# Mutational analysis of a minibinder against a NifU N-terminal domain protein

The target is a NIF system FeS cluster assembly NifU N-terminal domain-containing protein.

Target sequence: MNTQTPWAYTETVKDHFFSPRNFLRDGENFDSDGTGVVGSPACGDVMMVAIQVRDNRVAACRWRTFGCASAIASTSMMSVMATEDGGMPLTRAKRIKPEEILERLGGLPERKFHCSVLGQEALREAVLDYEASHE

Starting binder sequence: QKISNFELMRLLRAKFQEVKDAKDWDAFKQFARDLMKENEFSEYDQKFFLDNVSFLIKMYEKQ

The predicted pose of the binder on its target:
């Protein structure tokens, strides 16, 4: 059981966990073009991703969560990847692989891998939500 | 800080399971505040994790 492993992570993981990018604070206003929610609140796991779309690219990617620390770090990194370099094309955003996120983080403990994919799944759902409402 | 963020999340999950049926959200939030204060979490982290707690409550109440 890994109950005391706070500082064994890469410097990149620590950075994204302790200084999360694009986190949407309670009460903050964000005009979402598409929103994805995954996880099970009853089990204490939930991830929400909201995006703004411009020129068929992710112009903004904000998120909220209650989940494992790995979900925080991975979703923070994913939100940067989705919005860097003028924004990720929607076709790419729907297909971002968990392995790409993990590579940018420098790895995560294997036992935390399952919760690390919630952000990517929520992003996919957010893009699908946008496409469904913006023919 | 005296416990890791991983241990904090484990304890918060356990408390949520304890109080969710009665929906004693005041007890849940107070537990989180007390736990972070006792374990010397930064002001930034306390606000961050309380936002996470509030989000979980909101999503649970919708379902």
């Amino acid at each position: 059981m890994n109950t005391q492993t706070p500082w064994a992570y890469t410097e990149t993981v620590k950075d994204h966990f302790f200084s999360p990018r694009n986190f949407l604070r309670d009460g903050e206003n964000f005009d979402s073009d598409g929103t994805g929610v995954v996880g099970s609140p009853a089990c204490g796991d939930v991830m929400m991703v909201a995006i703004q779309v411009r020129d068929n690219r992710v112009a903004a990617c904000r998120w909220r969560t209650f989940g494992c620390a790995s979900a925080i770090a991975s979703t923070s990194m994913m939100s940067v990847m989705a919005t860097e370099d003028g924004g990720m094309p929607l076709t790419r955003a729907k297909r971002i692989k968990p392995e790409e996120i993990l590579e940018r983080l420098g790895g995560l403990p294997e036992r935390k891998f399952h919760c690390s994919v919630l952000g990517q799944e929520a992003l996919r759902e957010a893009v699908l939500d946008y496409e469904a409402s913006h023919e | 800080q005296k416990i890791s963020n991983f241990e904090l999340m484990r304890l918060l999950r356990a408390k949520f399971q304890e109080v969710k049926d009665a929906k004693d959200w005041d007890a849940f939030k107070q537990f989180a505040r007390d736990l972070m204060k006792e374990n010397e979490f930064s002001e930034y982290d306390q606000k961050f994790f309380l936002d996470n707690v509030s989000f979980l409550i909101k999503m649970y109440e919708k379902q």

Every structure and outcome described here is a computational prediction, and no binding has been measured.

## R13M and S54H

The variant carrying R13M and S54H scores far below the starting design, which remains the parent sequence. In the binder's first helix, R13 forms a salt bridge with target D45 and a hydrogen bond to the backbone of target G44. Methionine can do neither. S54, in the third helix, only grazes target D26. Loss of the arginine is the likelier cause, but the variant cannot be placed reliably on the target, and the two effects are not separated.

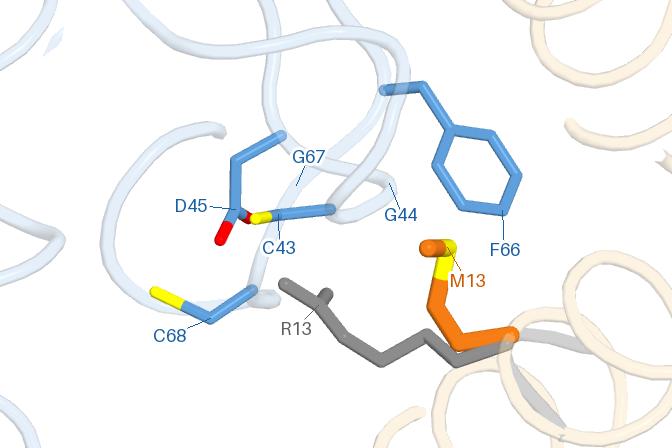
R13M overlaid on the parent's pose, with the old side chain in gray, the new one in orange, and target residues including G44, D45 and F66 in blue. Here and below, any dashes link polar atoms that lie close in one sampled model; the description keeps to bonds found in a majority of the models.

## F55D

F55D is predicted to bind worse and is discarded. The third-helix phenylalanine rests against target V46, M48, R64 and T65. No dependable binding geometry emerges for the mutant, but a short, charged aspartate is presumably a poor partner for valine and methionine.

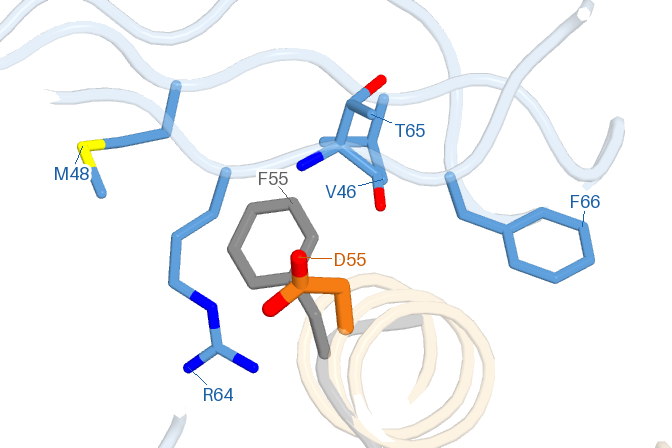
F55D overlaid on the parent's pose, beside target V46, M48, R64 and T65.

## F6D

With F6D, predicted binding is much stronger. F6, early in the first helix, lies against target Y9, A69 and K112, whereas the aspartate forms a salt bridge with K112. This part of the target appears to reward a complementary charge more than an aromatic surface. The variant becomes the parent sequence.

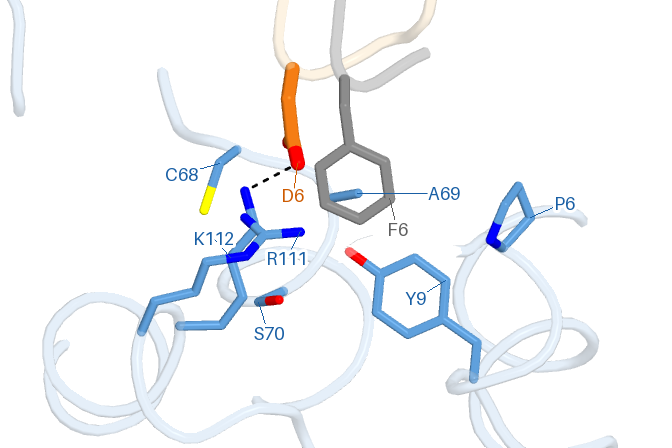
F6D among target Y9, A69, R111 and K112.

## K20F and K47E

Together, K20F and K47E are predicted to be very damaging, and neither is kept. K20, in the first helix, donates a hydrogen bond to the backbone of target A42, which a phenylalanine side chain cannot do. K47, in the third, sits near the like charge of target R25, so glutamate would seem a reasonable replacement. The modelled complex is too uncertain to show whether that attraction forms.

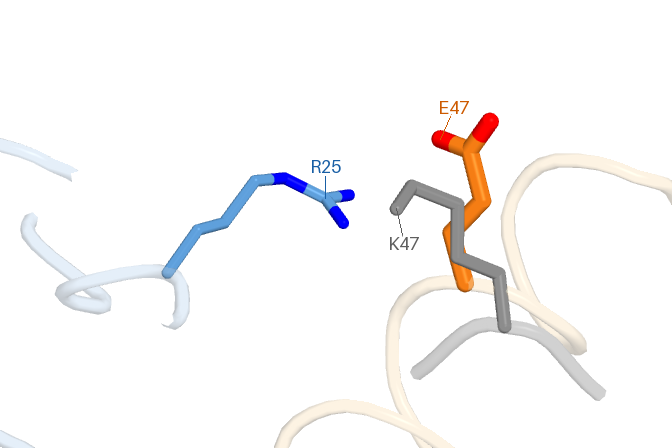
K47E beside target R25.

## K20Y, S54R and L56F

The triple variant K20Y, S54R and L56F scores far below the parent sequence and is dropped. It removes the lysine that bonds to target A42, puts a long cation near target D26, and enlarges a third-helix leucine nestled against target P41, G44 and F66. With no trustworthy placement of the binder, the loss cannot be assigned to any one mutation.

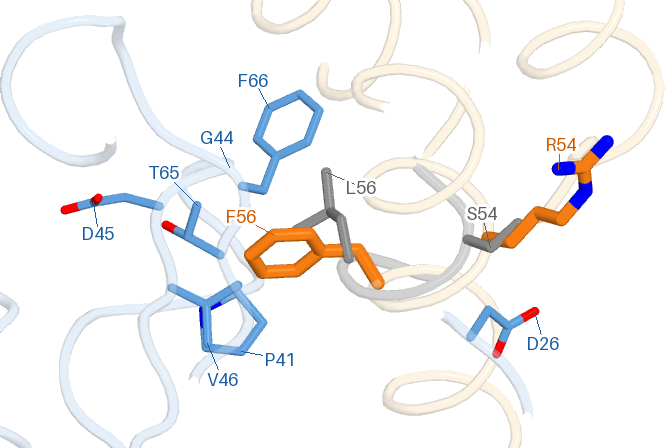
L56F and S54R overlaid on the parent's pose, with target D26, P41, G44 and F66.

## D6G

D6G makes predicted binding much weaker, so D6 stays. The salt bridge to target K112 disappears, and glycine makes no lasting contact in its place. This suggests that F6D did more than remove an awkward ring, and that the carboxylate itself contributes. Glycine may also loosen the start of the helix.

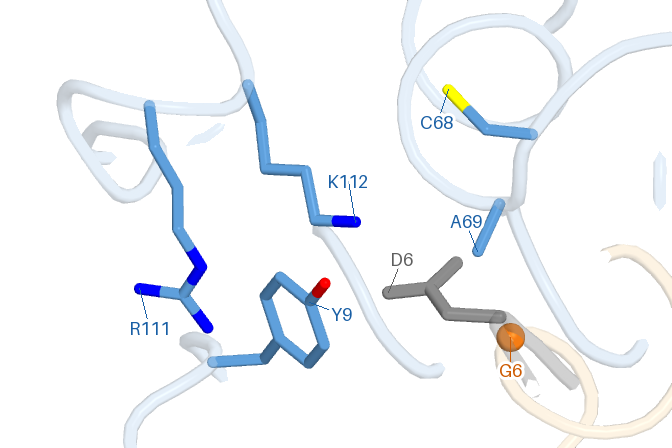
D6G with target Y9, R111 and K112.

## L12M, K20Y and F48W

A variant combining L12M, K20Y and F48W is predicted to bind far worse and is set aside. In the parent sequence, L12 of the first helix touches target F66, K20 bonds to target A42, and F48 of the third helix fits against target P20, F23 and I72. Tryptophan may be too large there, although the new contacts cannot be modelled with confidence. All three variants lacking K20 have scored far lower, which implicates the lysine without isolating it.

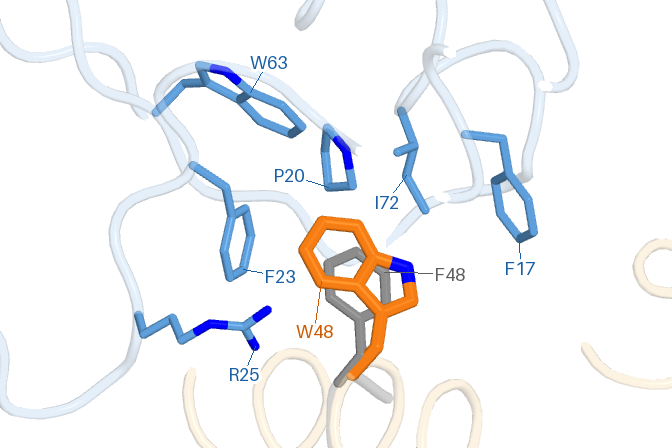
F48W among target F17, P20, F23 and I72.

## F16I and K47R

Predicted binding is much weaker with F16I and K47R, and the parent sequence stands. From the first helix, F16 covers target P41, A42 and G44, but the shorter, branched isoleucine makes no persistent contact. The hydrogen bonds from binder Q17 and K20 to target A42 also vanish, even as binder R13 gains contacts. R47 keeps the positive charge and merely brushes target R25. The losses cluster around position 16, suggesting that its ring helps seat this stretch of helix.

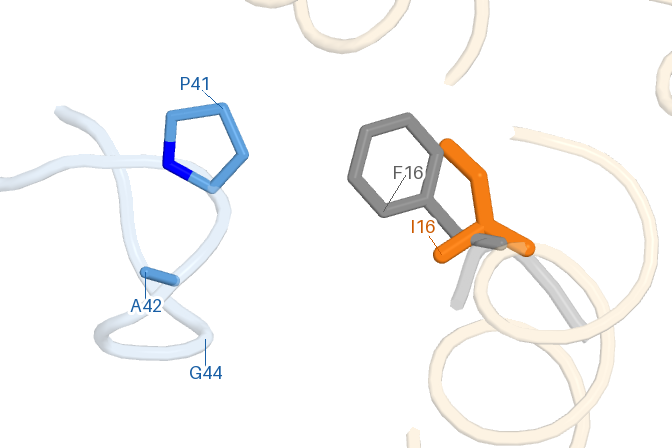
F16I next to target P41, A42 and G44.

## D45M and F49Y

The binder mutations D45M and F49Y, both in the third helix, are predicted to be advantageous, and the pair is carried forward. Binder D45 has no stable partner on the target, whereas methionine reaches target F17 and F18. Position 49 trades a glancing contact with target I72 for one with target F17. Elsewhere, binder R13 regains its salt bridge to target D45, and binder D51 loses one to target R25. A flexible nonpolar chain against two aromatic rings plausibly explains the gain, though D45M is not tested alone.

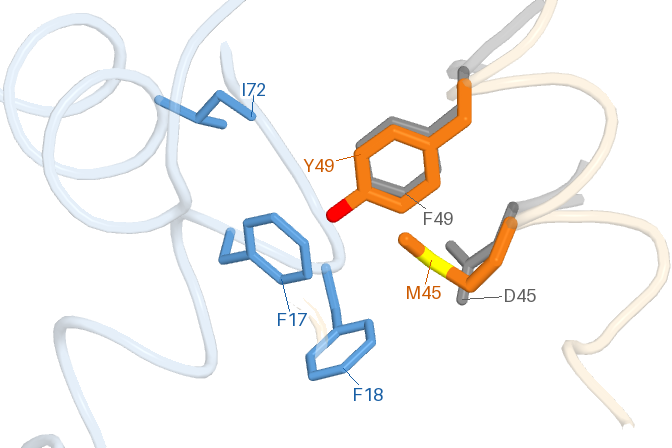
D45M and F49Y with target F17, F18 and I72.

## F55H

F55H scores far below the new parent sequence and is rejected. Histidine still meets target V46, R64 and T65 but loses target M48, and the salt bridge from binder R13 to target D45 is also lost. Added contacts from binder Y44, F48 and D51 do not compensate. Both aspartate and histidine are smaller and more polar than phenylalanine, so this site seems to need a large hydrophobic group.

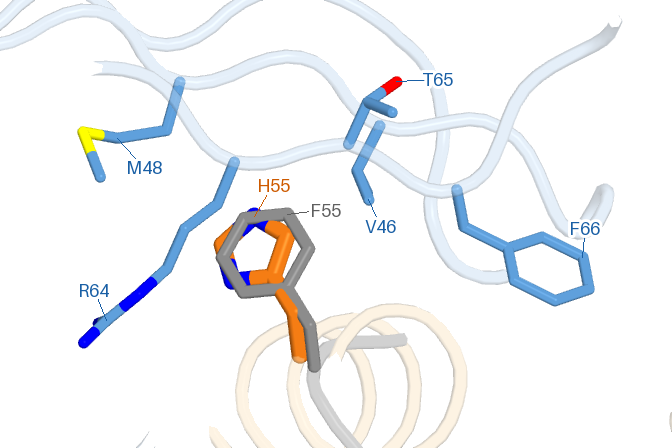
F55H against target V46, M48, R64 and T65.

## L56F

On its own, L56F is predicted to be tolerated, with essentially no change, and the parent sequence keeps leucine. The ring retains the contacts with target P41, G44 and F66 and adds target V46, while binder F16 loses touch with target A42 and G44. These changes may cancel. The result points toward K20Y or S54R as the liability in the earlier triple variant, although the parent sequence has since changed.

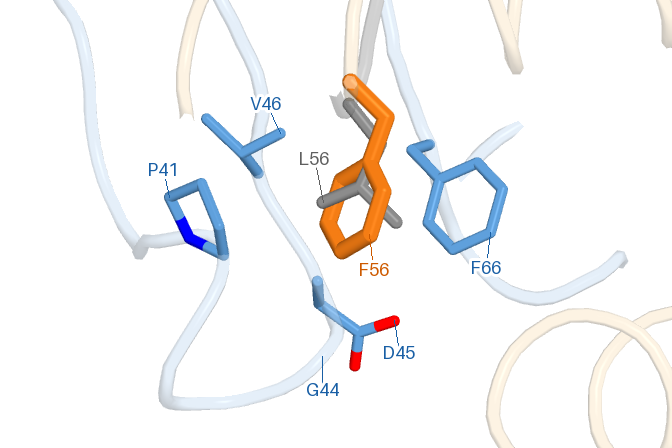
L56F among target P41, G44, V46 and F66.

## F48Y and M59W

The pair F48Y and M59W is predicted to bind much worse and is not retained. Both third-helix positions keep their partners: target F23 and I72 for residue 48, and target V37, P41 and V46 for residue 59. However, binder F16 and K20 lose their contacts with target A42, and binder Y60 loses target P41. One reading is that the bulky tryptophan pushes its neighbours away from this segment, but the tyrosine hydroxyl could also carry a cost.

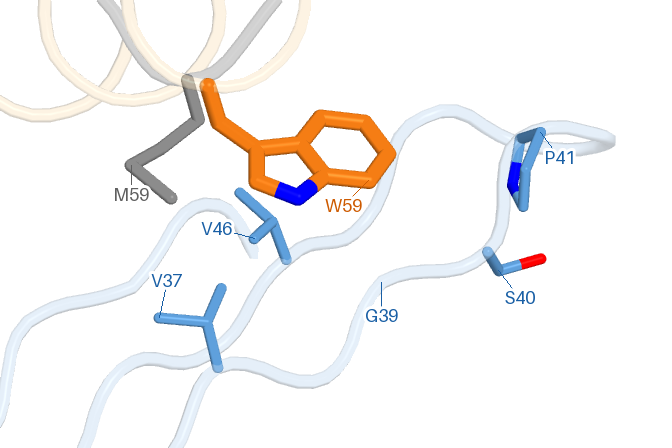
M59W beside target V37, P41 and V46.

## N5D and N52Q

With N5D and N52Q, the variant scores about level with the parent sequence, which is unchanged. At the start of the first helix, either residue 5 touches target F17. In the third helix, the longer glutamine keeps target F66, reaches target T65 and bonds to the backbone of target G67. Binder D51 also gains polar contacts. These additions bring no net benefit, perhaps because polar groups must shed water to make them.

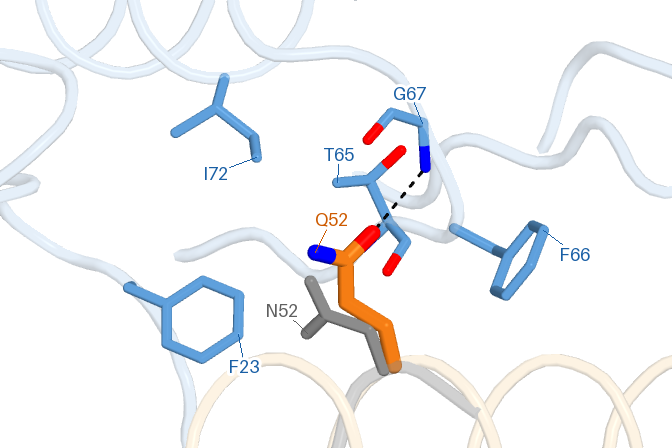
N52Q with target T65, F66 and G67.

## Y49H

Y49H leaves predicted binding about the same, and tyrosine is retained. Y49 only skims target F17, and histidine makes no consistent contact. The side chain at this position appears to contribute little in this parent sequence.

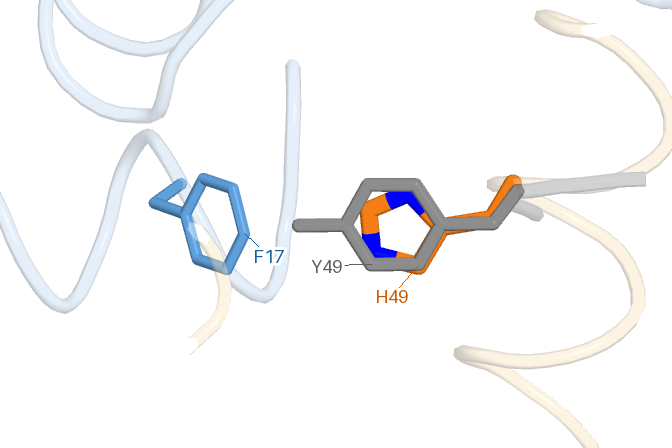
Y49H near target F17.

## N5Y, Y44D and N52M

The combination of N5Y, Y44D and N52M scores above the parent sequence and replaces it. Where N5 touches only target F17, tyrosine spans target W7, F17 and F18. Methionine extends position 52 from target F66 to T65 and I72 as well. Y44D, in the third helix, gives up a hydrogen bond to the backbone of target F18 and finds no new partner. Broader nonpolar packing at positions 5 and 52 probably outweighs that loss, but the individual shares are unknown.

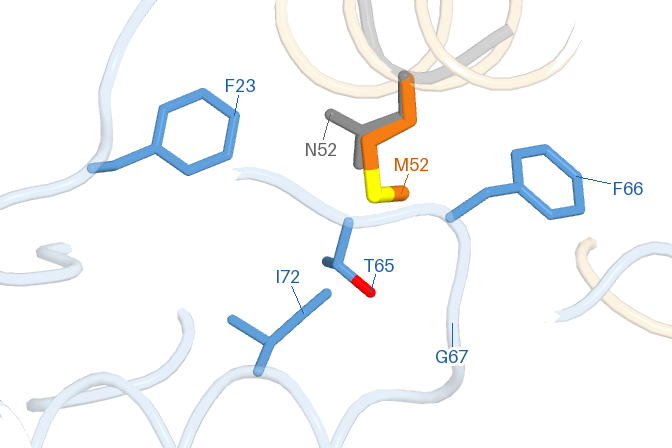
N52M among target T65, F66 and I72.

## Y5N, A14K and M52Q

Predicted binding is weaker after Y5N, A14K and M52Q, so none is adopted. Asparagine gives up target W7 and F18, and glutamine exchanges packing against target I72 for a hydrogen bond to the backbone of target G67. Position 14, in the first helix, has no regular contact with the target as either alanine or lysine. The result supports a contribution from Y5, M52 or both.

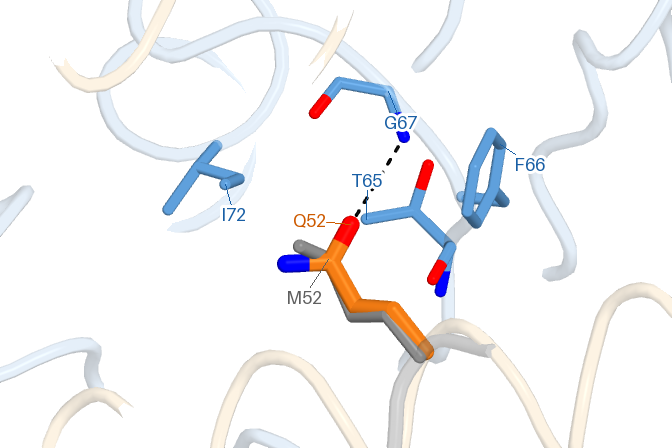
M52Q with target T65, F66, G67 and I72.

## L12Y and K58Y

L12Y and K58Y are together predicted to be damaging, and the parent sequence is kept. Y12 contacts target F66 as leucine does. K58, in the third helix, forms a salt bridge with target D26 despite lying near target R64, whereas Y58 engages neither. The salt bridges from binder R13 to target D45 and from binder D51 to target R64 also disappear. Lost charge pairing may explain the decline, though either mutation could be responsible.

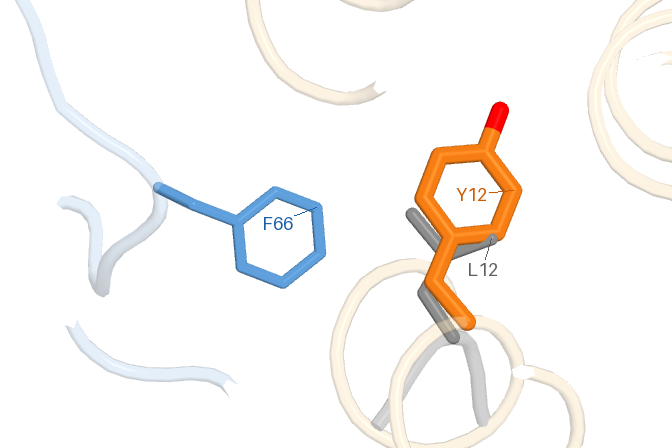
L12Y beside target F66.

## The final design and what the target favors

The best design carries N5Y, F6D, Y44D, D45M, F49Y and N52M. It is predicted to bind far better than the starting design, and its interface is modelled with confidence.

Final binder sequence: QKISYDELMRLLRAKFQEVKDAKDWDAFKQFARDLMKENEFSEDMQKFYLDMVSFLIKMYEKQ

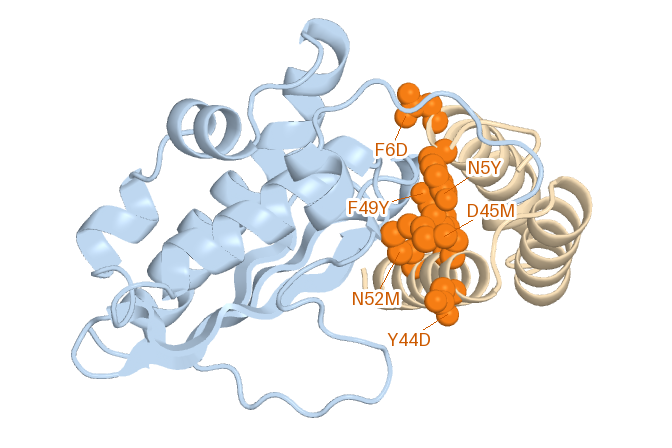
The final complex, with the target in pale blue, the binder in pale orange, and side chains that differ from the start as orange spheres.

The predictions favor an interface built on the binder's first and third helices. The clearest preferences, each supported by single mutations, are for aspartate at position 6, which pairs with target R111 and K112 in the final model, and phenylalanine at position 55, against target V46 and M48.

Combined mutations suggest further preferences. Aromatic or nonpolar side chains suit binder positions 5 and 45, facing target F17 and F18, and positions 48 and 52, around target I72. Binder F16, L56, M59 and Y60 cover the region around target P41, while binder M9 and L12 meet target F66. The favored polar links run from binder R13 to target G44 and D45, from binder Q17 and K20 to the backbone of target A42, and from binder D51 and K58 to target R64 and D26.

The models tolerate histidine at binder position 49 and phenylalanine at 56. They disfavor glycine or phenylalanine at 6 and smaller, polar residues at 55. With less certainty about the mutation responsible, they also disfavor shrinking F16, enlarging F48 and M59 together, and replacing R13, K20 or K58 with uncharged side chains.